# Side-chain substitutions in a minibinder against TusC

The target was the sulfurtransferase complex subunit TusC from Pasteurellaceae.

Target sequence: MIKLAFIFRQAPHGSSISREGLDALLAATAFCNEDEIAVFFLEDGVFNLLNQQKPEIILQKDFISTFKLLDLYEIEQRYICRQSCEKYQLNSQDFIISCQKIDRTLLLQKLNQAEKILTF

Starting binder sequence: PPGAPALSAADLRWLRQKLVNFARKVAPRAGPAKKERRMGDLQGLLSDFAPQVSEEFYDDVLGEFREILSQ

Predicted complex (target, then binder):
């Protein structure tokens, strides 16, 4: 069940939008259970999860490490778009946290089941 | 490049607040084994920031987190 879905569609570079989204997500745990929150990464949003082994893509390393807070906060419903990963030739070892890699179609179906969706 | 750039004061305050908020949330719910696991998770997370934070920040955050969990 998904009460709140957080979608990350933009890279961390050049704006504060990813920090704002992460802050809102973590704040939401004050009034939603962790198991009712889901996070989705697609399109350029997948770059928020890159580890330091891809420095030519990541210029703001401090922000990218902060998504490890999802593990600490026990947000386990984490999904990443397979098509977006394929577009940028990214594999699970490129990411700082684990996400379930799912097809874009299934990702959109899960989003349709969410009570509220916030996009960043 | 020599060393990663240091986090801004605002970023450090933000990060510390998120860690403290989590500690306060988990302290009344967690038994000793879970608290030990969360301390290990925190140490791993902070080691990823180690080039960008001072040892003083690292020690202060670990101490505050441990203090809250011991309540």
């Amino acid at each position: 069940m998904i009460k709140l879905a957080f979608i990350f569609r933009q890279a961390p570079h050049g704006s504060s939008i990813s920090r704002e989204g992460l802050d809102a997500l973590l704040a939401a745990t004050a009034f939603c259970n962790e198991d009712e929150i889901a996070v989705f990464f697609l399109e350029d949003g997948v770059f928020n999860l890159l580890n330091q082994q891809k420095p030519e893509i990541i210029l703001q390393k401090d922000f990218i490490s902060t998504f490890k807070l999802l593990d600490l906060y026990e947000i386990e419903q984490r999904y990443i778009c397979r098509q977006s990963c394929e577009k940028y030739q990214l594999n699970s070892q490129d990411f700082i946290i684990s996400c379930q890699k799912i097809d874009r179609t299934l990702l959109l179906q899960k989003l349709n089941q969410a009570e509220k969706i916030l996009t960043f | 490049p020599p060393g990663a750039p240091a986090l801004s004061a605002a970023d450090l305050r933000w990060l510390r607040q998120k860690l403290v908020n989590f500690a306060r949330k988990v302290a009344p719910r967690a038994g000793p084994a879970k608290k030990e696991r969360r301390m290990g998770d925190l140490q791993g997370l902070l080691s990823d920031f180690a080039p960008q934070v001072s040892e003083e920040f690292y020690d202060d955050v670990l101490g505050e987190f441990r203090e809250i969990l011991s309540q």

Every structure and outcome described here was predicted by a model, and none was measured experimentally.

## 1. R66E

Binder R66, in helix 3, had no lasting contact with the target. After R66E, the binder was predicted to hold on to TusC about as tightly as the starting design, which remained the parent sequence. E66 also lacked a partner, so the charge reversal probably lay too far from the interface to matter.

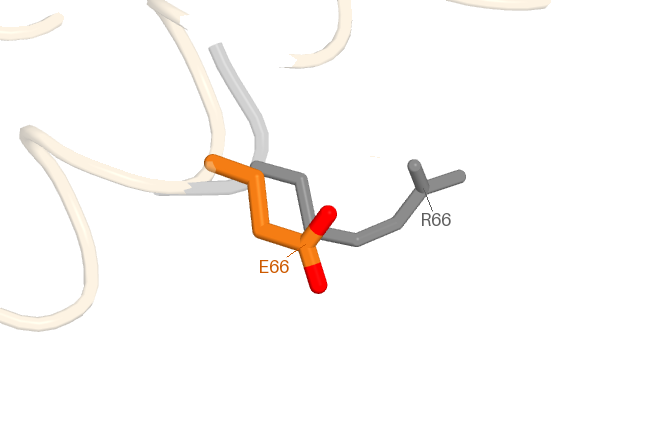
R66E, with no target residue close enough to draw; close-ups show the old side chain in gray, the new one in orange and target residues in blue. Only one of the repeated predictions is pictured each time, with dashes for its possible hydrogen bonds; a bond that most other predictions lack is treated as absent in the text.

## 2. K25Y

Binder K25, in helix 1, formed a salt bridge with target E34. With K25Y, the binder was expected to grip the target worse, and the parent sequence was kept. The complex could not be modelled reliably, leaving the tyrosine's contacts unknown. In this sequence context, the ring may have failed to make up for the lost charge pair.

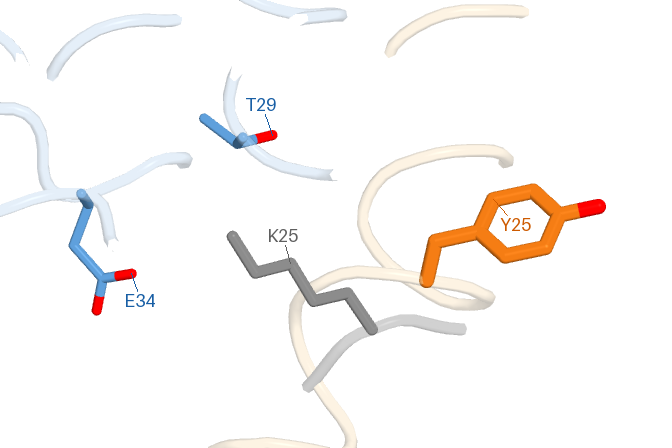
K25Y beside target T29 and E34.

## 3. F22E

Binder F22, in helix 1, rested against target L72 and Y73. The F22E variant was predicted to bind less avidly than the parent sequence and was dropped. No dependable binding geometry emerged, but a carboxylate would plausibly be costly to bury against leucine and an aromatic ring.

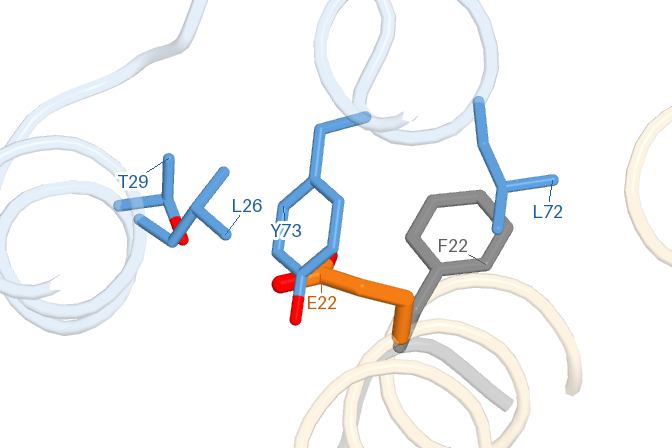
F22E laid onto the parent's pose, with target L26, T29, L72 and Y73.

## 4. F22A

This substitution cut the same phenylalanine, which lay against target L72 and Y73, down to a methyl group. Following F22A, the binder was computed to bind more strongly, and the variant became the parent sequence.

A22 still touched target Y73. Binder K25 now reached Y73 too and binder L45 met target L72, although binder D48 lost its packing against target K68. A small, uncharged residue may have let its neighbors settle closer to the target helix.

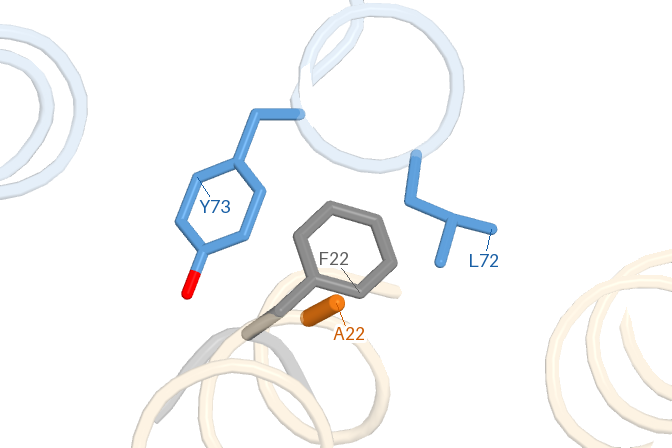
F22A with target L72 and Y73.

## 5. A6Q+K25Y

Binder A6, in the N-terminal loop, had no persistent partner, while K25 paired with target E34 and leaned on Y73. After A6Q+K25Y, the binder was predicted to hold on far more tightly, and both substitutions entered the parent sequence.

Q6 made no lasting contact. Y25 lay against target T29 and Y73 and hydrogen-bonded to E34, while binder A22 gained a backbone hydrogen bond to target Y73. Since K25Y had fared poorly alongside F22, removing that ring a helical turn away may have made room for tyrosine. A contribution from A6Q could not be excluded, however.

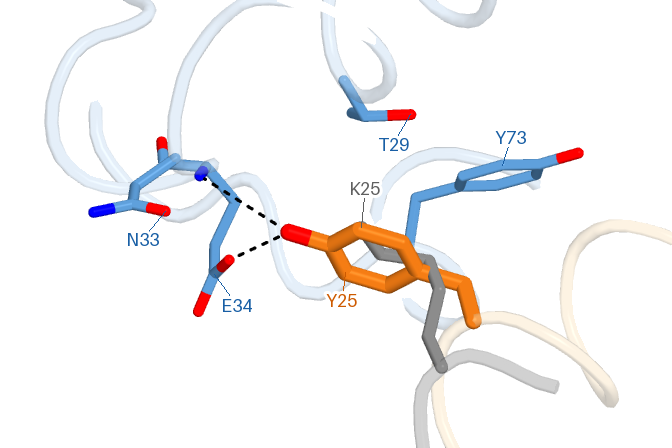
K25Y among target T29, N33, E34 and Y73.

## 6. F49M

Binder F49, in helix 2, sat against target I64 and T66. With F49M, the modelled grip worsened, so the parent sequence stood. M49 only grazed target S65, and binder L45 lost contact with target T66. Methionine is hydrophobic, but its flexible chain probably could not replace the broad face of a ring.

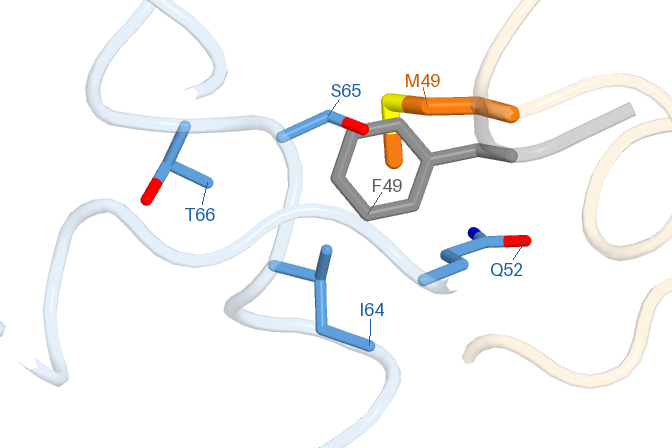
F49M near target Q52, I64, S65 and T66.

## 7. W14R+D41S

Binder W14, in helix 1, nestled among target R19, L22, D23, I64, S65 and L69 and hydrogen-bonded to D23. Binder D41, in helix 2, lay near the similarly charged target D71. The W14R+D41S variant was predicted to bind far less avidly than the parent sequence and was discarded.

R14 touched target F63 and R19, bringing positive charges together, and S41 met target L72. The binder shifted, and its D11 lost a salt bridge to target R19. Replacing a large aromatic group with a repelling charge was the likelier cause, though neither substitution was tested alone.

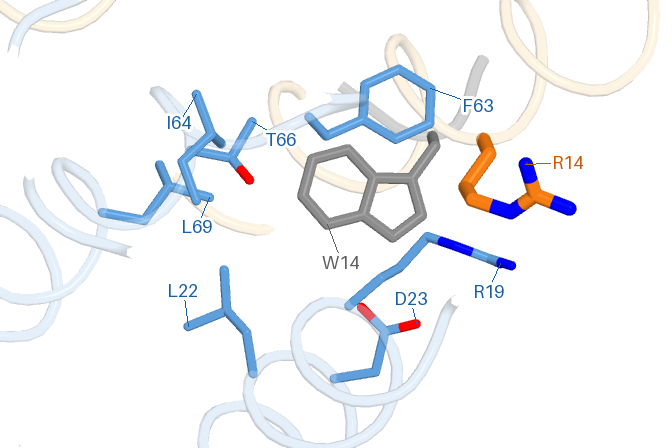
W14R with target R19, L22, D23, F63, I64, T66 and L69.

## 8. F49S

Here a small polar residue replaced the binder ring that contacted target I64 and T66. Following F49S, predicted binding was far weaker, and the parent sequence kept F49. S49 merely brushed target S65, and losses elsewhere included the hydrogen bond from binder W14 to target D23. Serine's larger penalty compared with methionine suggested that this position needed nonpolar bulk.

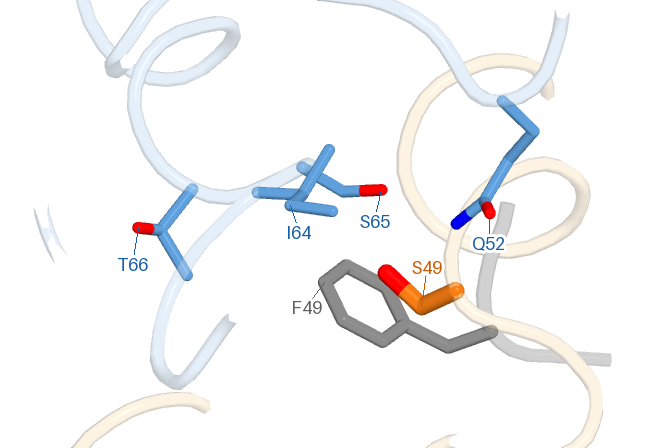
F49S near target Q52, I64, S65 and T66.

## 9. L45I

Binder L45, in helix 2, contacted target T66, K68 and L69. After L45I, the binder was expected to hold on more tightly, and this variant became the parent sequence.

I45 kept target K68 and L69 and exchanged T66 for S65. Binder L7 and D11 gained contact with target F63, and binder V26 with target L72. Isoleucine branches nearer the backbone than leucine does, and that change of shape may have improved the fit across the interface.

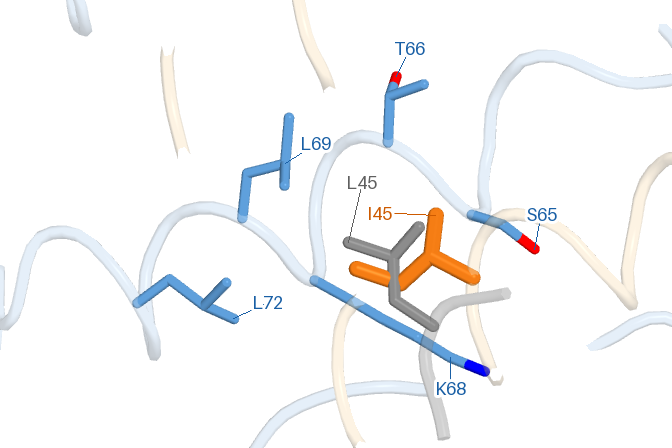
L45I with target S65, T66, K68, L69 and L72.

## 10. D11F+K34N

Binder D11, in helix 1, formed a salt bridge with target R19 and touched F63; binder K34, in helix 2, paired with target E74. With D11F+K34N, the binder was computed to grip worse, leaving the parent sequence unchanged. F11 lay against target R19, N34 had no stable partner, and binder L7 lost target F63. Giving up both salt bridges probably outweighed the ring's packing, although the individual costs were unresolved.

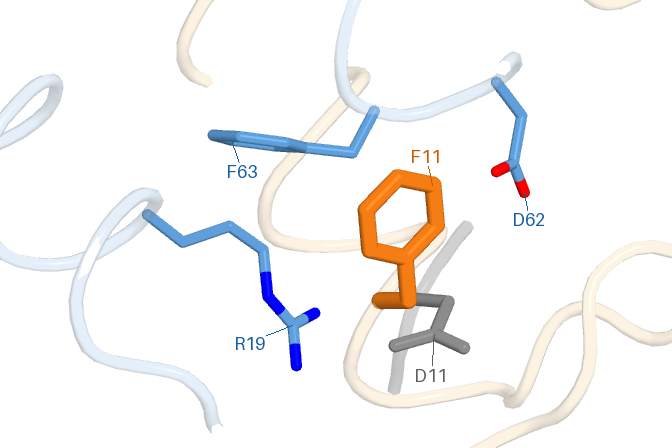
D11F beside target R19, D62 and F63.

## 11. V26I

Binder V26, in helix 1, touched target L72. The V26I variant was predicted to bind about as avidly as the parent sequence and was not adopted. I26 met the same leucine, and binder L7 picked up target K61. Valine apparently already supplied the useful nonpolar contact here.

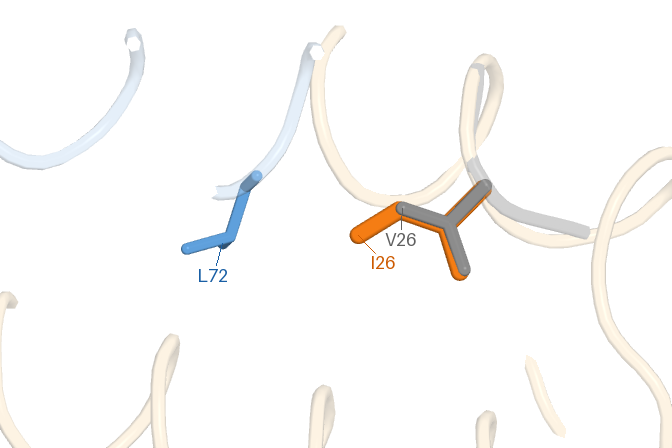
V26I next to target L72.

## 12. A22R+Y25T

Binder A22 and Y25 both rested on target Y73; A22 also made a backbone hydrogen bond to it, and Y25 hydrogen-bonded to target E34. Following A22R+Y25T, modelled binding was weaker, and the parent sequence was retained.

The binder moved, with R22 forming salt bridges to target E34 and E74, lying against target L72 and Y73 and hydrogen-bonding to their backbone. T25 had no lasting contact. The new polar bonds may not have repaid the loss of tyrosine and the added bulk at position 22.

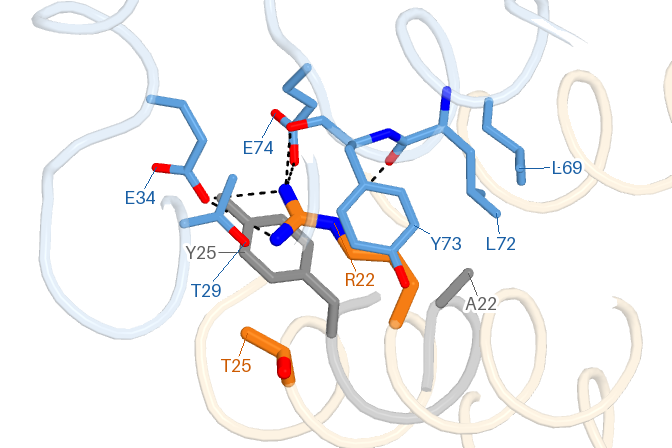
A22R+Y25T with target T29, E34, L69, L72, Y73 and E74.

## 13. R38G

Binder R38, in helix 2, formed a salt bridge with target E74, lay along L72 and hydrogen-bonded to the backbone of D71. After R38G, the binder was predicted to hold on about as tightly as the parent sequence, which stayed in place. G38 scarcely reached target L72. The contacts did not explain why so much could be lost at so little cost.

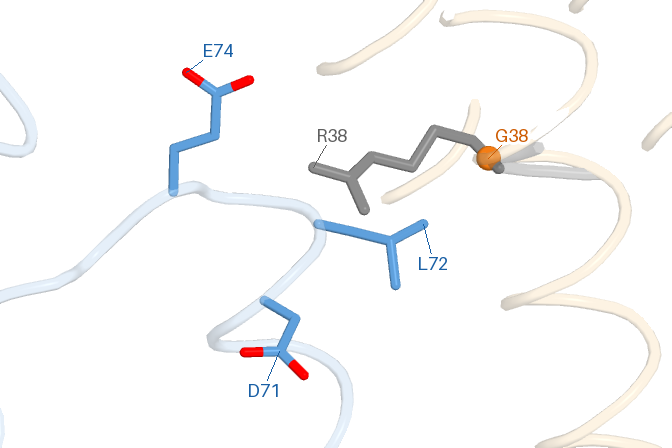
R38G with target D71, L72 and E74.

## 14. P5W

Binder P5, in the N-terminal loop, only skimmed target K61. With P5W, the expected grip was about the same, and the substitution was not carried forward. W5 made only glancing contact with target I58, suggesting that a large ring had little to bury itself against at this edge.

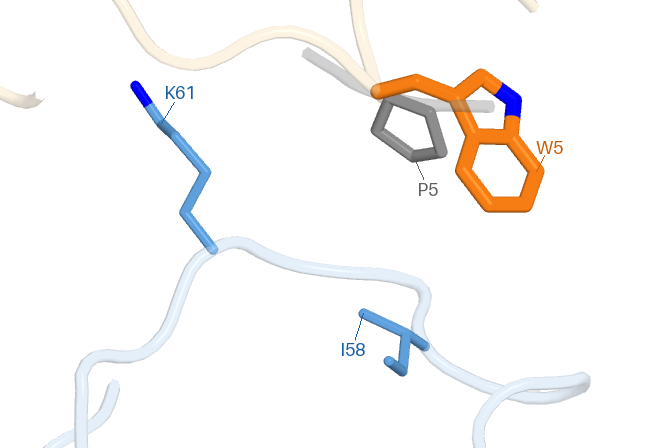
P5W near target I58 and K61.

## 15. W14I+D41M

In the parent sequence, binder W14 now contacted target R19, D23, F63 and T66 and hydrogen-bonded to D23, while binder D41 touched target L72. The W14I+D41M variant was computed to bind less avidly and was set aside.

I14 retained only target F63, and M41 lay against target D71 and L72. Isoleucine lacks both the reach and the hydrogen-bond donor of tryptophan, which plausibly explained the decline, though D41M could have contributed.

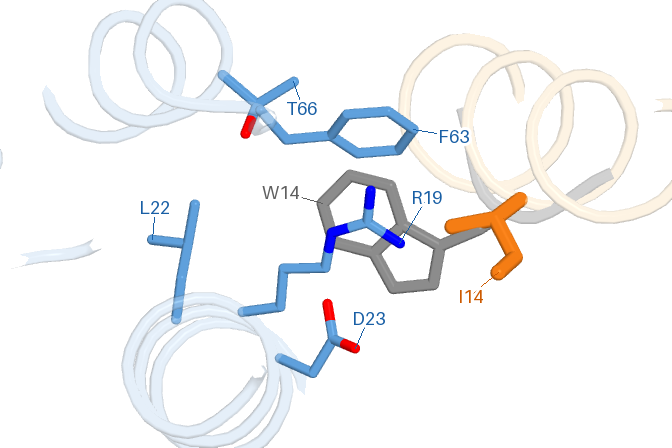
W14I among target R19, L22, D23, F63 and T66.

## 16. D48L

Binder D48, in helix 2, touched and hydrogen-bonded to target S65 and formed a salt bridge with K68. Following D48L, the binder was predicted to bind more weakly, so the parent sequence kept its aspartate. L48 touched both target residues but could form neither polar bond, and binder L19 lost target L69. This polar patch seemed to reward complementary charge over hydrophobic surface.

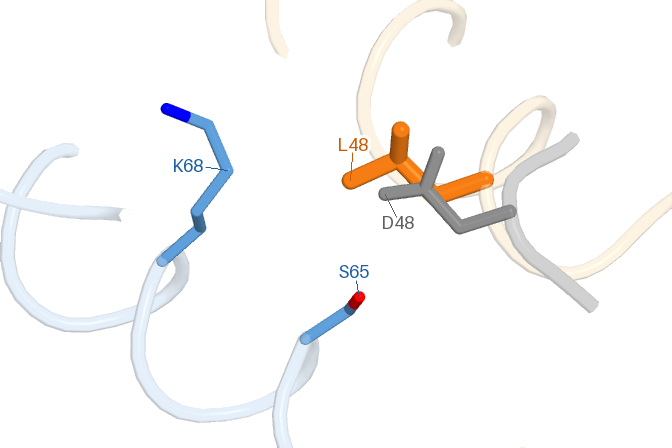
D48L beside target S65 and K68.

## 17. A22F+D48Q

Binder A22 touched target Y73 and made a backbone hydrogen bond to it, while binder D48 engaged target S65 and K68. After A22F+D48Q, the binder was expected to hold on far more loosely than the parent sequence, and neither substitution was kept.

In a shifted pose, F22 met target L72 and Y73 without the backbone hydrogen bond, and Q48 hydrogen-bonded to target K68 in place of the salt bridge. Crowding near binder Y25 would fit the earlier variants, but the lost charge at position 48 may also have mattered.

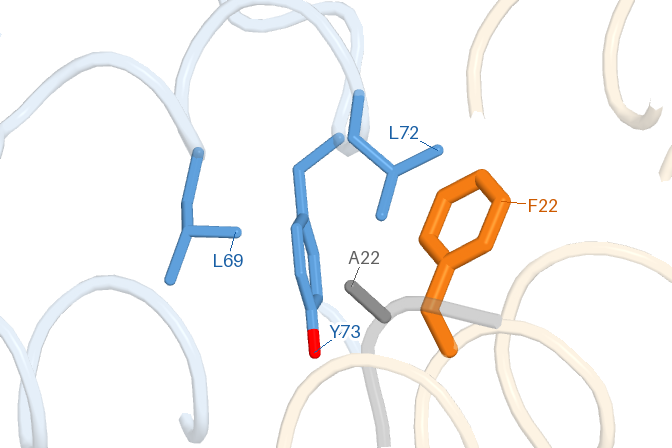
A22F with target L69, L72 and Y73.

## The final design and what TusC wants from a binder

The best design was variant 9, carrying A6Q+F22A+K25Y+L45I. It was predicted to bind far better than the starting design, and its interface was modelled with confidence.

Final binder sequence: PPGAPQLSAADLRWLRQKLVNAARYVAPRAGPAKKERRMGDLQGILSDFAPQVSEEFYDDVLGEFREILSQ

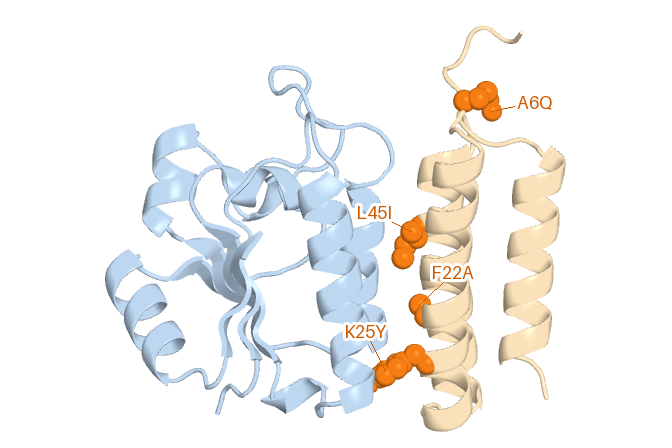
The whole final complex, with the target in pale blue, the binder in pale orange and side chains that differ from the start as orange spheres.

The predictions favored a largely nonpolar face on binder helices 1 and 2. Its aromatic residues were W14, spanning target R19, D23, F63 and T66, and F49, against target D62, F63, S65 and T66. Isoleucine was preferred to leucine at binder position 45. Around target Y73, the favored arrangement combined a small binder A22 with Y25, which hydrogen-bonded to target E34.

Around this face, the predictions favored keeping complementary charges, most directly binder D48 opposite target K68. The salt bridges from binder D11 and K34 to target R19 and E74 were supported only jointly, and that from binder K18 to target D23 went untested. The substitutions tried at binder positions 5, 26, 38 and 66 made little difference.

In the binder, the predictions argued against bulk or charge at position 22, removing the ring at 49, leucine at 48 and, on the evidence of paired substitutions, replacing the tryptophan at 14.